The target was the antitermination protein NusG from unclassified Bacillota.

Target sequence: MYWHVLFVRGGHELKIKEKINESAHDAFLPKVTKIFKSKSEMRKEDVLLFKNYVFVKSKHDTTEFQKFIQNEIQQLTGFIKLLKHDQETESLYPHEKEFLMKFANKDHVIENSIGLIEGDKIIITEGPLMGHESMIKKIDRHKRIAQLDIEMFGQLRTITVALEIISKQ

Starting minibinder sequence: QSDDFLELILDNFFSFRHFVNEFAADENKSEDQLQRLFLEVFSDDLGDYRRLFRSRGFFRFAIRILKRAKNEDELRALFEEYFQ

Co-folded model of the target and the binder:
Amino acid sequence: MYWHVLFVRGGHELKIKEKINESAHDAFLPKVTKIFKSKSEMRKEDVLLFKNYVFVKSKHDTTEFQKFIQNEIQQLTGFIKLLKHDQETESLYPHEKEFLMKFANKDHVIENSIGLIEGDKIIITEGPLMGHESMIKKIDRHKRIAQLDIEMFGQLRTITVALEIISKQ
Amino acid sequence: QSDDFLELILDNFFSFRHFVNEFAADENKSEDQLQRLFLEVFSDDLGDYRRLFRSRGFFRFAIRILKRAKNEDELRALFEEYFQ
Repeated sequence: MYWHVLFVRGGHELKIKEKINESAHDAFLPKVTKIFKSKSEMRKEDVLLFKNYVFVKSKHDTTEFQKFIQNEIQQLTGFIKLLKHDQETESLYPHEKEFLMKFANKDHVIENSIGLIEGDKIIITEGPLMGHESMIKKIDRHKRIAQLDIEMFGQLRTITVALEIISKQ
Repeated sequence: QSDDFLELILDNFFSFRHFVNEFAADENKSEDQLQRLFLEVFSDDLGDYRRLFRSRGFFRFAIRILKRAKNEDELRALFEEYFQ
């Protein structure tokens, strides 16, 4: 499976995803769970991880996929570009695909993690960060977040994912 | 004020950088065409700061900074220098 990425106008991600999913290609929008706490409740909401991008899994490499884009997608309002890098059969480098496959669930969501603090150590007991504690750059217990540095589209970016610390010793 | 703007820039750094890399090097586009396209692509993302990006001088500066900055720390420093 090749992974392709479209650069699109903000707010048009869902419409373009739905159009591509009328084909044999499998479009998706990576998301991250955010935790919102108010006085009376705590709720979770999945939000776009990468605004302005539509991800596509396809059996077609860039050459064949570009024909599909030209014939069926390029005329859509909000489409801007199929992302490419030199000598590519797909839009993402292998380590960029690996990140998404490792940390996102079957619905392409990076869910909240649950952990505890023991002395100086963070121990993740549940969720996508389990076994990857060394990737955590910093946490904020009050905001229920952890920050990770990733590479995506050839650029280094800090992303914020949900982390709840349920115990500190 | 300037902290809110910097937060918006940092939140959209990926997308703004890709826009600049794709379109700002295109010698067939005038600055006016580039500015209109930027405002179209990011209208929902810019919110209240859309007016700031309508300024031709500010837009030209922002494009230059987005081309130059290697990371978020440098981007922040360059925009902070501008607002002082």

All structures and binding effects described here were computed rather than measured.

The first trial made the swap H18F in helix 1 of the binder, where His18 hydrogen-bonded to target Tyr53 and lay against Tyr53, Leu83 and Phe153. The modelled interaction got stronger, and the variant became the working design. Phe18 rested on target Phe7 and Leu83. Binder Val41 gained contact with target Phe7 as binder Phe19 lost it, and binder Phe42 reached target Asn52. A nonpolar ring probably suited this hydrophobic patch well enough to outweigh the lost hydrogen bond.

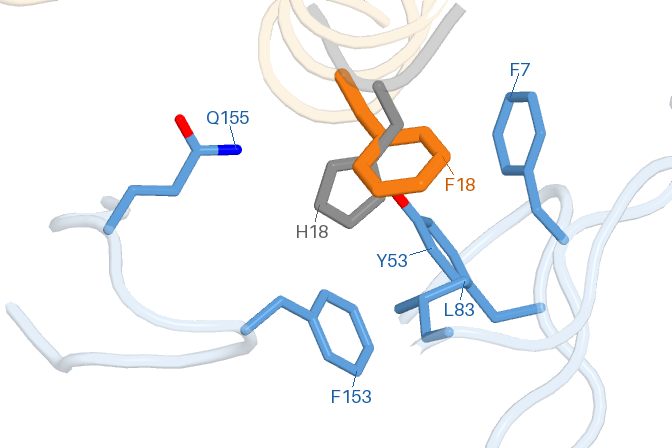
The H18F swap, with the old side chain in gray, the new one in orange, and target Phe7, Tyr53, Leu83, Phe153 and Gln155 in blue. Each close-up shows one of several predicted models, with close polar atoms joined by dashes; the text follows the consensus of the predictions, so the two can differ.

F18Y then added a hydroxyl to the ring that touched target Phe7 and Leu83. Predicted affinity was essentially unchanged, so Phe18 stayed. Tyrosine met the same residues without forming a hydrogen bond, which suggested that the ring was the useful part.

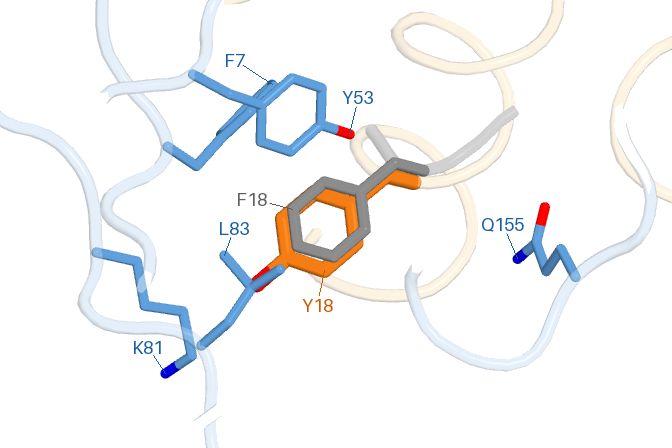
F18Y beside target Phe7, Tyr53, Lys81, Leu83 and Gln155.

The next trial, D11W, replaced a helix 1 aspartate that only grazed target Lys51. The variant scored below the working design and was dropped. Trp11 did lie against Lys51, but that contact may not have made up for removing a negative charge near the lysine.

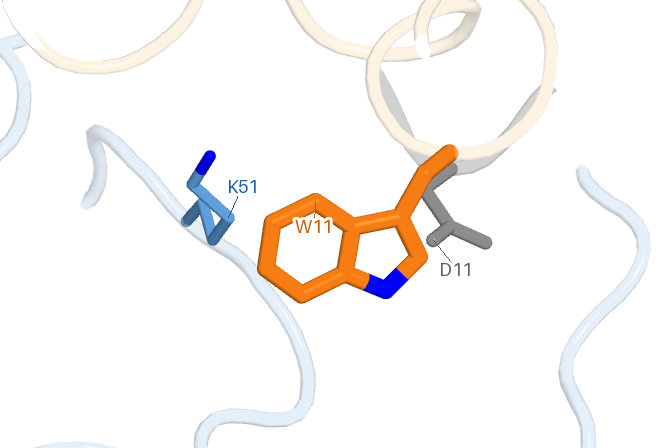
D11W with target Lys51.

Binder Glu22 lay along target Lys81 and formed a salt bridge with it. With the swap E22I, predicted affinity was lower, and the glutamate was retained. Ile22 still touched Lys81, and binder Phe18 gained contact with target Tyr53. The likely cost was the charge pairing, which a hydrocarbon side chain could not supply.

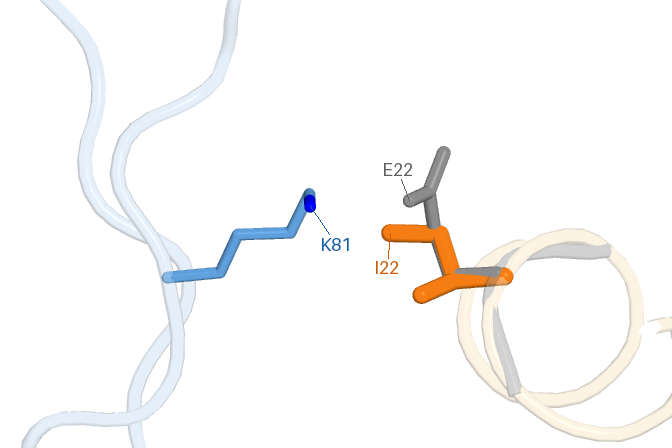
E22I with target Lys81.

R17Q removed the positive charge of a helix 1 arginine in marginal contact with target Gln155. The variant scored level with the working design and was not kept. Gln17 had no lasting contact with the target, consistent with a position that contributed little.

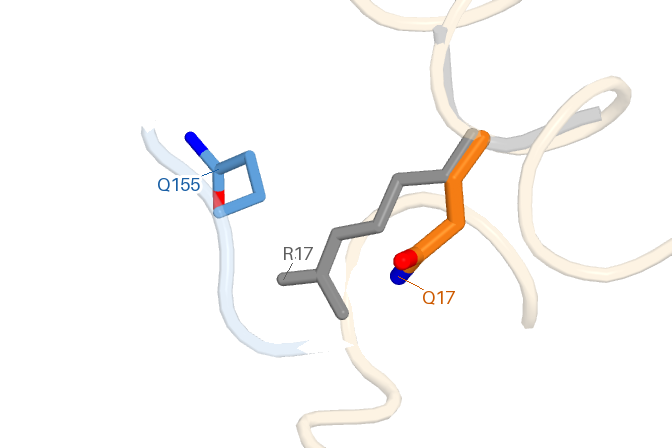
R17Q and target Gln155.

In helix 2, E40Y replaced a glutamate that rested against target Arg9 and formed a salt bridge with it. Predicted affinity was higher, and the swap was carried forward. Tyr40 lay against Arg9, hydrogen-bonded to it through the binder backbone, and also hydrogen-bonded to the backbone of target Gly78. Binder Ser43 gained a hydrogen bond to Arg9 as well. Aromatic rings pair well with the flat, charged end of arginine, and this packing, together with the new bonds, plausibly outweighed the salt bridge.

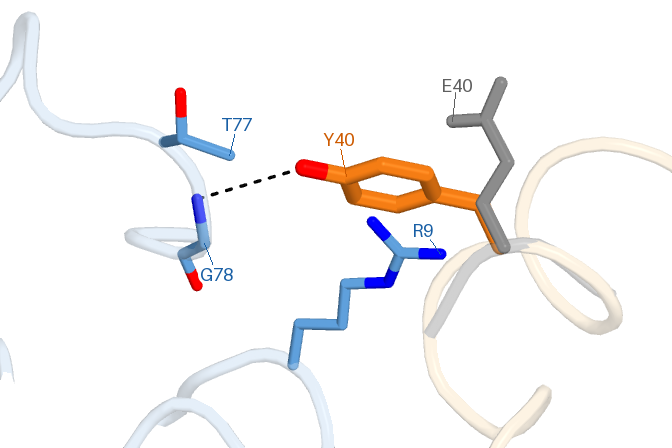
E40Y beside target Arg9, Thr77 and Gly78.

Back in helix 1, F14L exchanged a ring that sat against target Tyr53, Met152, Phe153 and Arg157 for a smaller aliphatic side chain. The modelled interaction held steady, and the working design kept Phe14. Leu14 touched target Phe50, Phe153, Gln155 and Arg157, while binder Glu72 formed a salt bridge with Arg157. One set of contacts appeared to have been traded for another of similar value.

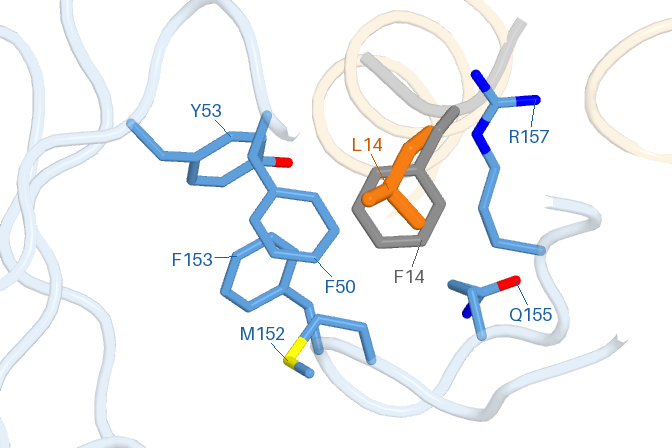
F14L among target Phe50, Tyr53, Met152, Phe153, Gln155 and Arg157.

N12M replaced a binder asparagine that hydrogen-bonded to target Lys51. This made no clear difference to predicted affinity, and Asn12 remained. Met12 only brushed target Lys51 and Asn52. The lysine's salt bridge moved from binder Asp45 to binder Asp11, and binder Phe14 and Phe42 picked up target Phe50 and Phe7, respectively. These adjustments may have offset the missing hydrogen bond.

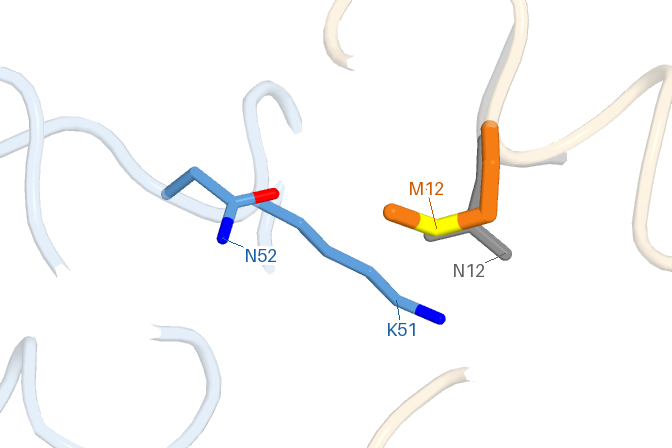
N12M with target Lys51 and Asn52.

Y40W enlarged the binder side chain that lay on target Arg9 and hydrogen-bonded to the backbone of target Gly78. The two designs scored about alike, so Tyr40 stayed. Trp40 preserved both the packing and the backbone hydrogen bond with Arg9. It lost the bond to Gly78 but rested against that residue and target Ile80. An aromatic ring beside Arg9 seemed to be the shared requirement, with broader packing able to stand in for the tyrosine's hydrogen bond.

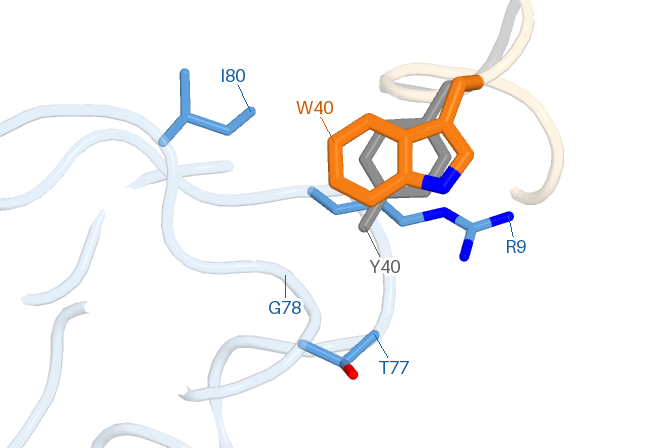
Y40W beside target Arg9, Thr77, Gly78 and Ile80.

The swap F23L shortened a helix 1 side chain in contact with target Phe7 and Ile80. The modelled interaction got weaker, and the swap was discarded. Leu23 reached the same residues, but binder Glu22 no longer lay against target Lys81. New contacts from binder Phe14 to target Phe50, and from binder Ser15 and Phe42 to target Phe7, did not compensate. The larger, flat ring probably covered this hydrophobic surface more fully.

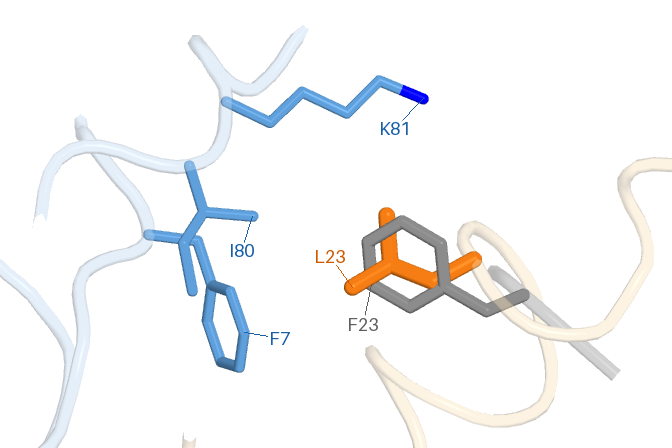
F23L with target Phe7, Ile80 and Lys81.

F14Y added a hydroxyl to binder Phe14, which still touched target Tyr53, Met152, Phe153 and Arg157. This variant scored above the working design and replaced it. Tyr14 lay against target Arg157 and Thr158 and hydrogen-bonded to the Thr158 backbone. Binder Phe19, Phe23 and Tyr40 also gained contact with target Phe7, Lys81 and Ile80, respectively. The hydroxyl likely anchored the ring to the target strand, something neither phenylalanine nor leucine could do.

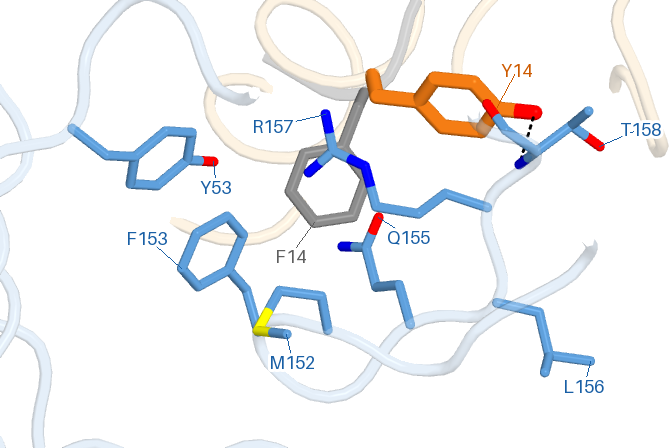
F14Y among target Tyr53, Met152, Phe153, Arg157 and Thr158.

In helix 5, E72Q neutralized a glutamate that had no persistent target contact in the working design. Predicted affinity stayed about where it was, and Glu72 was kept. Gln72 only skimmed target Thr158, so the charge here seemed to matter little.

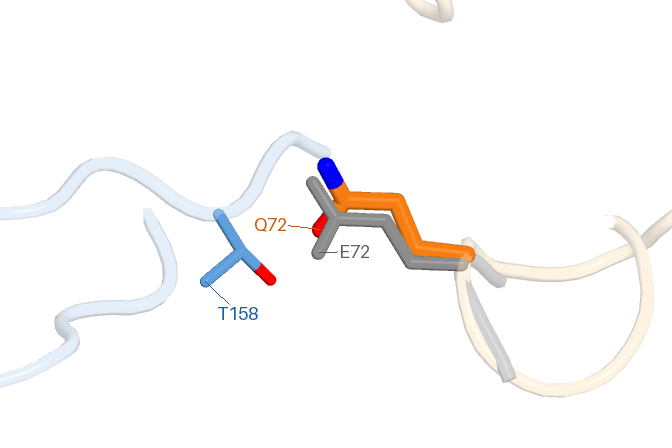
E72Q and target Thr158.

A62L enlarged a helix 4 alanine that also lacked any stable contact with the target. The variant scored far below the working design and was rejected. Leu62 did not engage the target either, but the binder adopted a different pose. Direct contacts did not explain the loss; the extra bulk may have disturbed the packing of the binder's own helices.

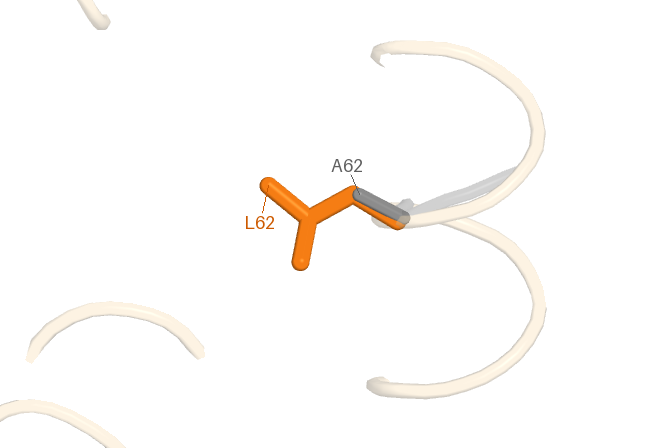
A62L, with the old binder laid onto the new pose.

Y14M put a flexible, nonpolar side chain in place of the tyrosine that lay on target Arg157 and Thr158 and bonded to the Thr158 backbone. Lower predicted affinity resulted, and Tyr14 was retained. Met14 settled against target Phe50, Tyr53, Met152, Phe153 and Arg157, much as phenylalanine had. Binder Asp11 gained a backbone hydrogen bond to target Arg157, and binder Phe42 met target Phe7 and Asn52. However, binder Phe18 lost target Tyr53, and binder Phe19 and Phe23 lost target Phe7. The result supported the inference that the bond to Thr158 was worth more than nonpolar packing alone at this position.

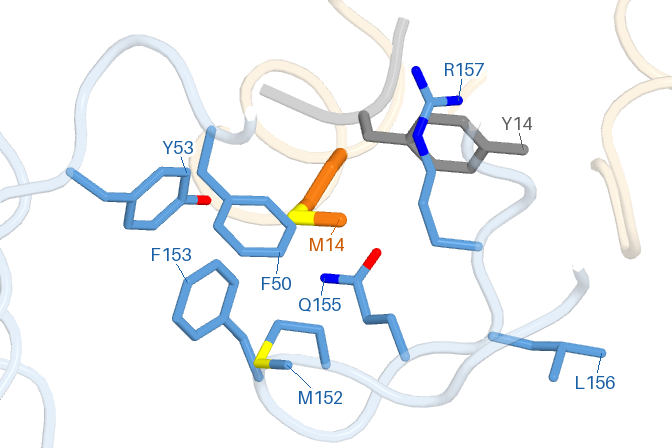
Y14M among target Phe50, Tyr53, Met152, Phe153 and Arg157.

Q1N shortened the binder's N-terminal glutamine, a loop residue with no regular partner on the target. The modelled interaction was neither clearly stronger nor weaker, and the swap was not adopted. Asn1 likewise stayed off the interface, which probably accounted for the lack of effect.

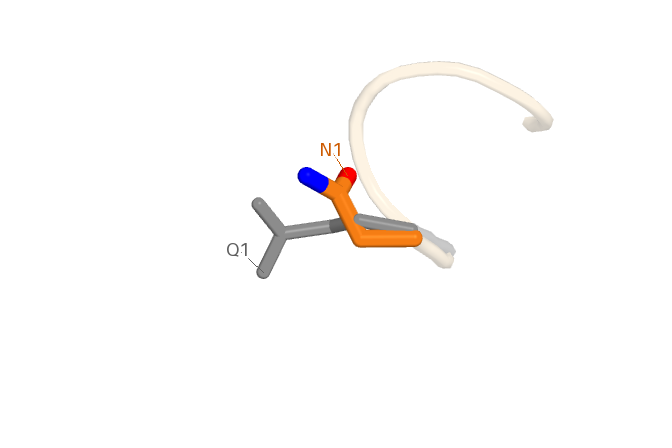
Close-up of Q1N in the binder.

V41T introduced a hydroxyl at a helix 2 valine that touched target Phe7 and Ile80 and shared a backbone-to-backbone hydrogen bond with target Gly10. The variant scored on a par with the working design, which kept Val41. Thr41 preserved all of those contacts, although binder Tyr40 lost contact with Ile80. Threonine's similar branched shape, and a hydrogen bond that did not involve the side chain, likely explained the tolerance.

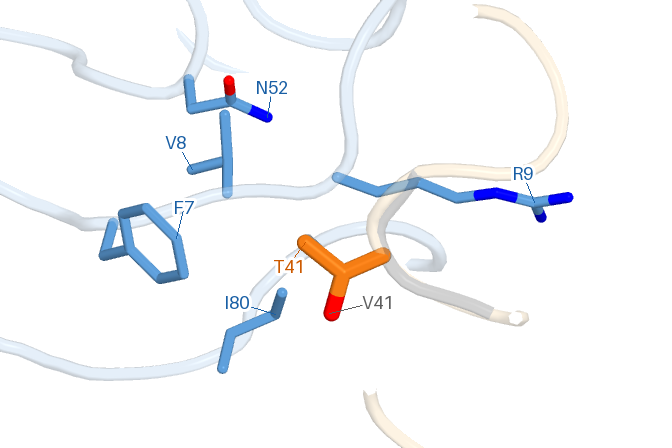
V41T beside target Phe7, Val8, Arg9, Asn52 and Ile80.

G57E placed a charged side chain on a helix 4 glycine that made no sustained contact with the target. Predicted affinity showed no real change, and Gly57 remained. Glu57 found no target partner, and the position apparently had room for it.

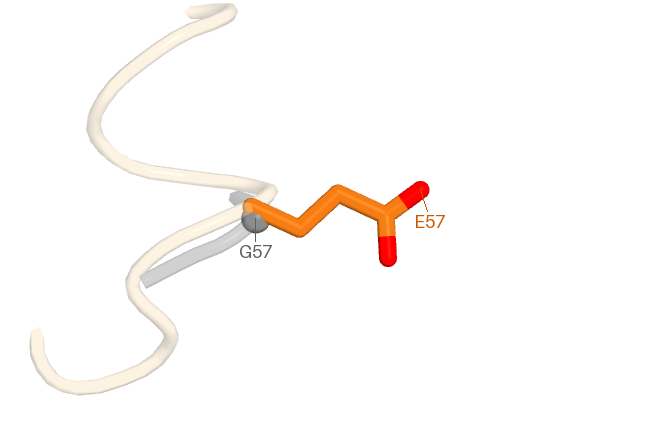
Close-up of G57E in the binder.

The best design overall carried H18F, E40Y and F14Y. It scored far above the starting design, and its interface was predicted with confidence.

Final minibinder sequence: QSDDFLELILDNFYSFRFFVNEFAADENKSEDQLQRLFLYVFSDDLGDYRRLFRSRGFFRFAIRILKRAKNEDELRALFEEYFQ

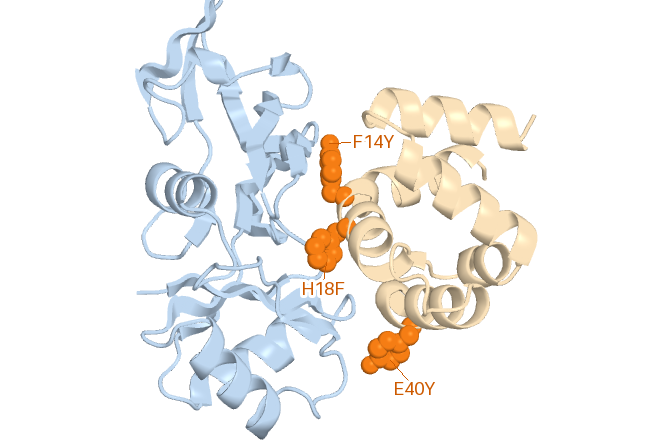
The whole final complex, with the target in pale blue, the binder in pale orange, and the side chains that differ from the start as orange spheres.

Taken together, the predictions favored a binder whose first two helices covered the hydrophobic surface around target Phe7, Tyr53, Ile80 and Leu83 and engaged the polar groups nearby. On that surface, binder position 18 did better with phenylalanine or tyrosine than with histidine, and position 23 preferred phenylalanine to leucine. Position 41 accepted either valine or threonine, with its backbone bonded to target Gly10. Binder Phe19 also touched this surface but was not varied. Position 14 favored tyrosine, which could hydrogen-bond to the backbone of target Thr158, and position 40 favored a large aromatic, tyrosine or tryptophan, against target Arg9.

Near the target's lysines, the predictions favored keeping acidic residues: binder Glu22 paired with Lys81, and binder Asp11 close to Lys51. Binder Asn12, Ser15 and Asp45 supplied polar contacts around target Lys51 and Asn52, although Asn12 proved replaceable and the other two were untested. The changes to avoid were hydrophobic replacements like those tried at binder positions 11 and 22, loss of the ring at 23, a purely nonpolar side chain at 14, and added bulk at Ala62, where leucine was the most damaging swap despite lying outside the modelled interface.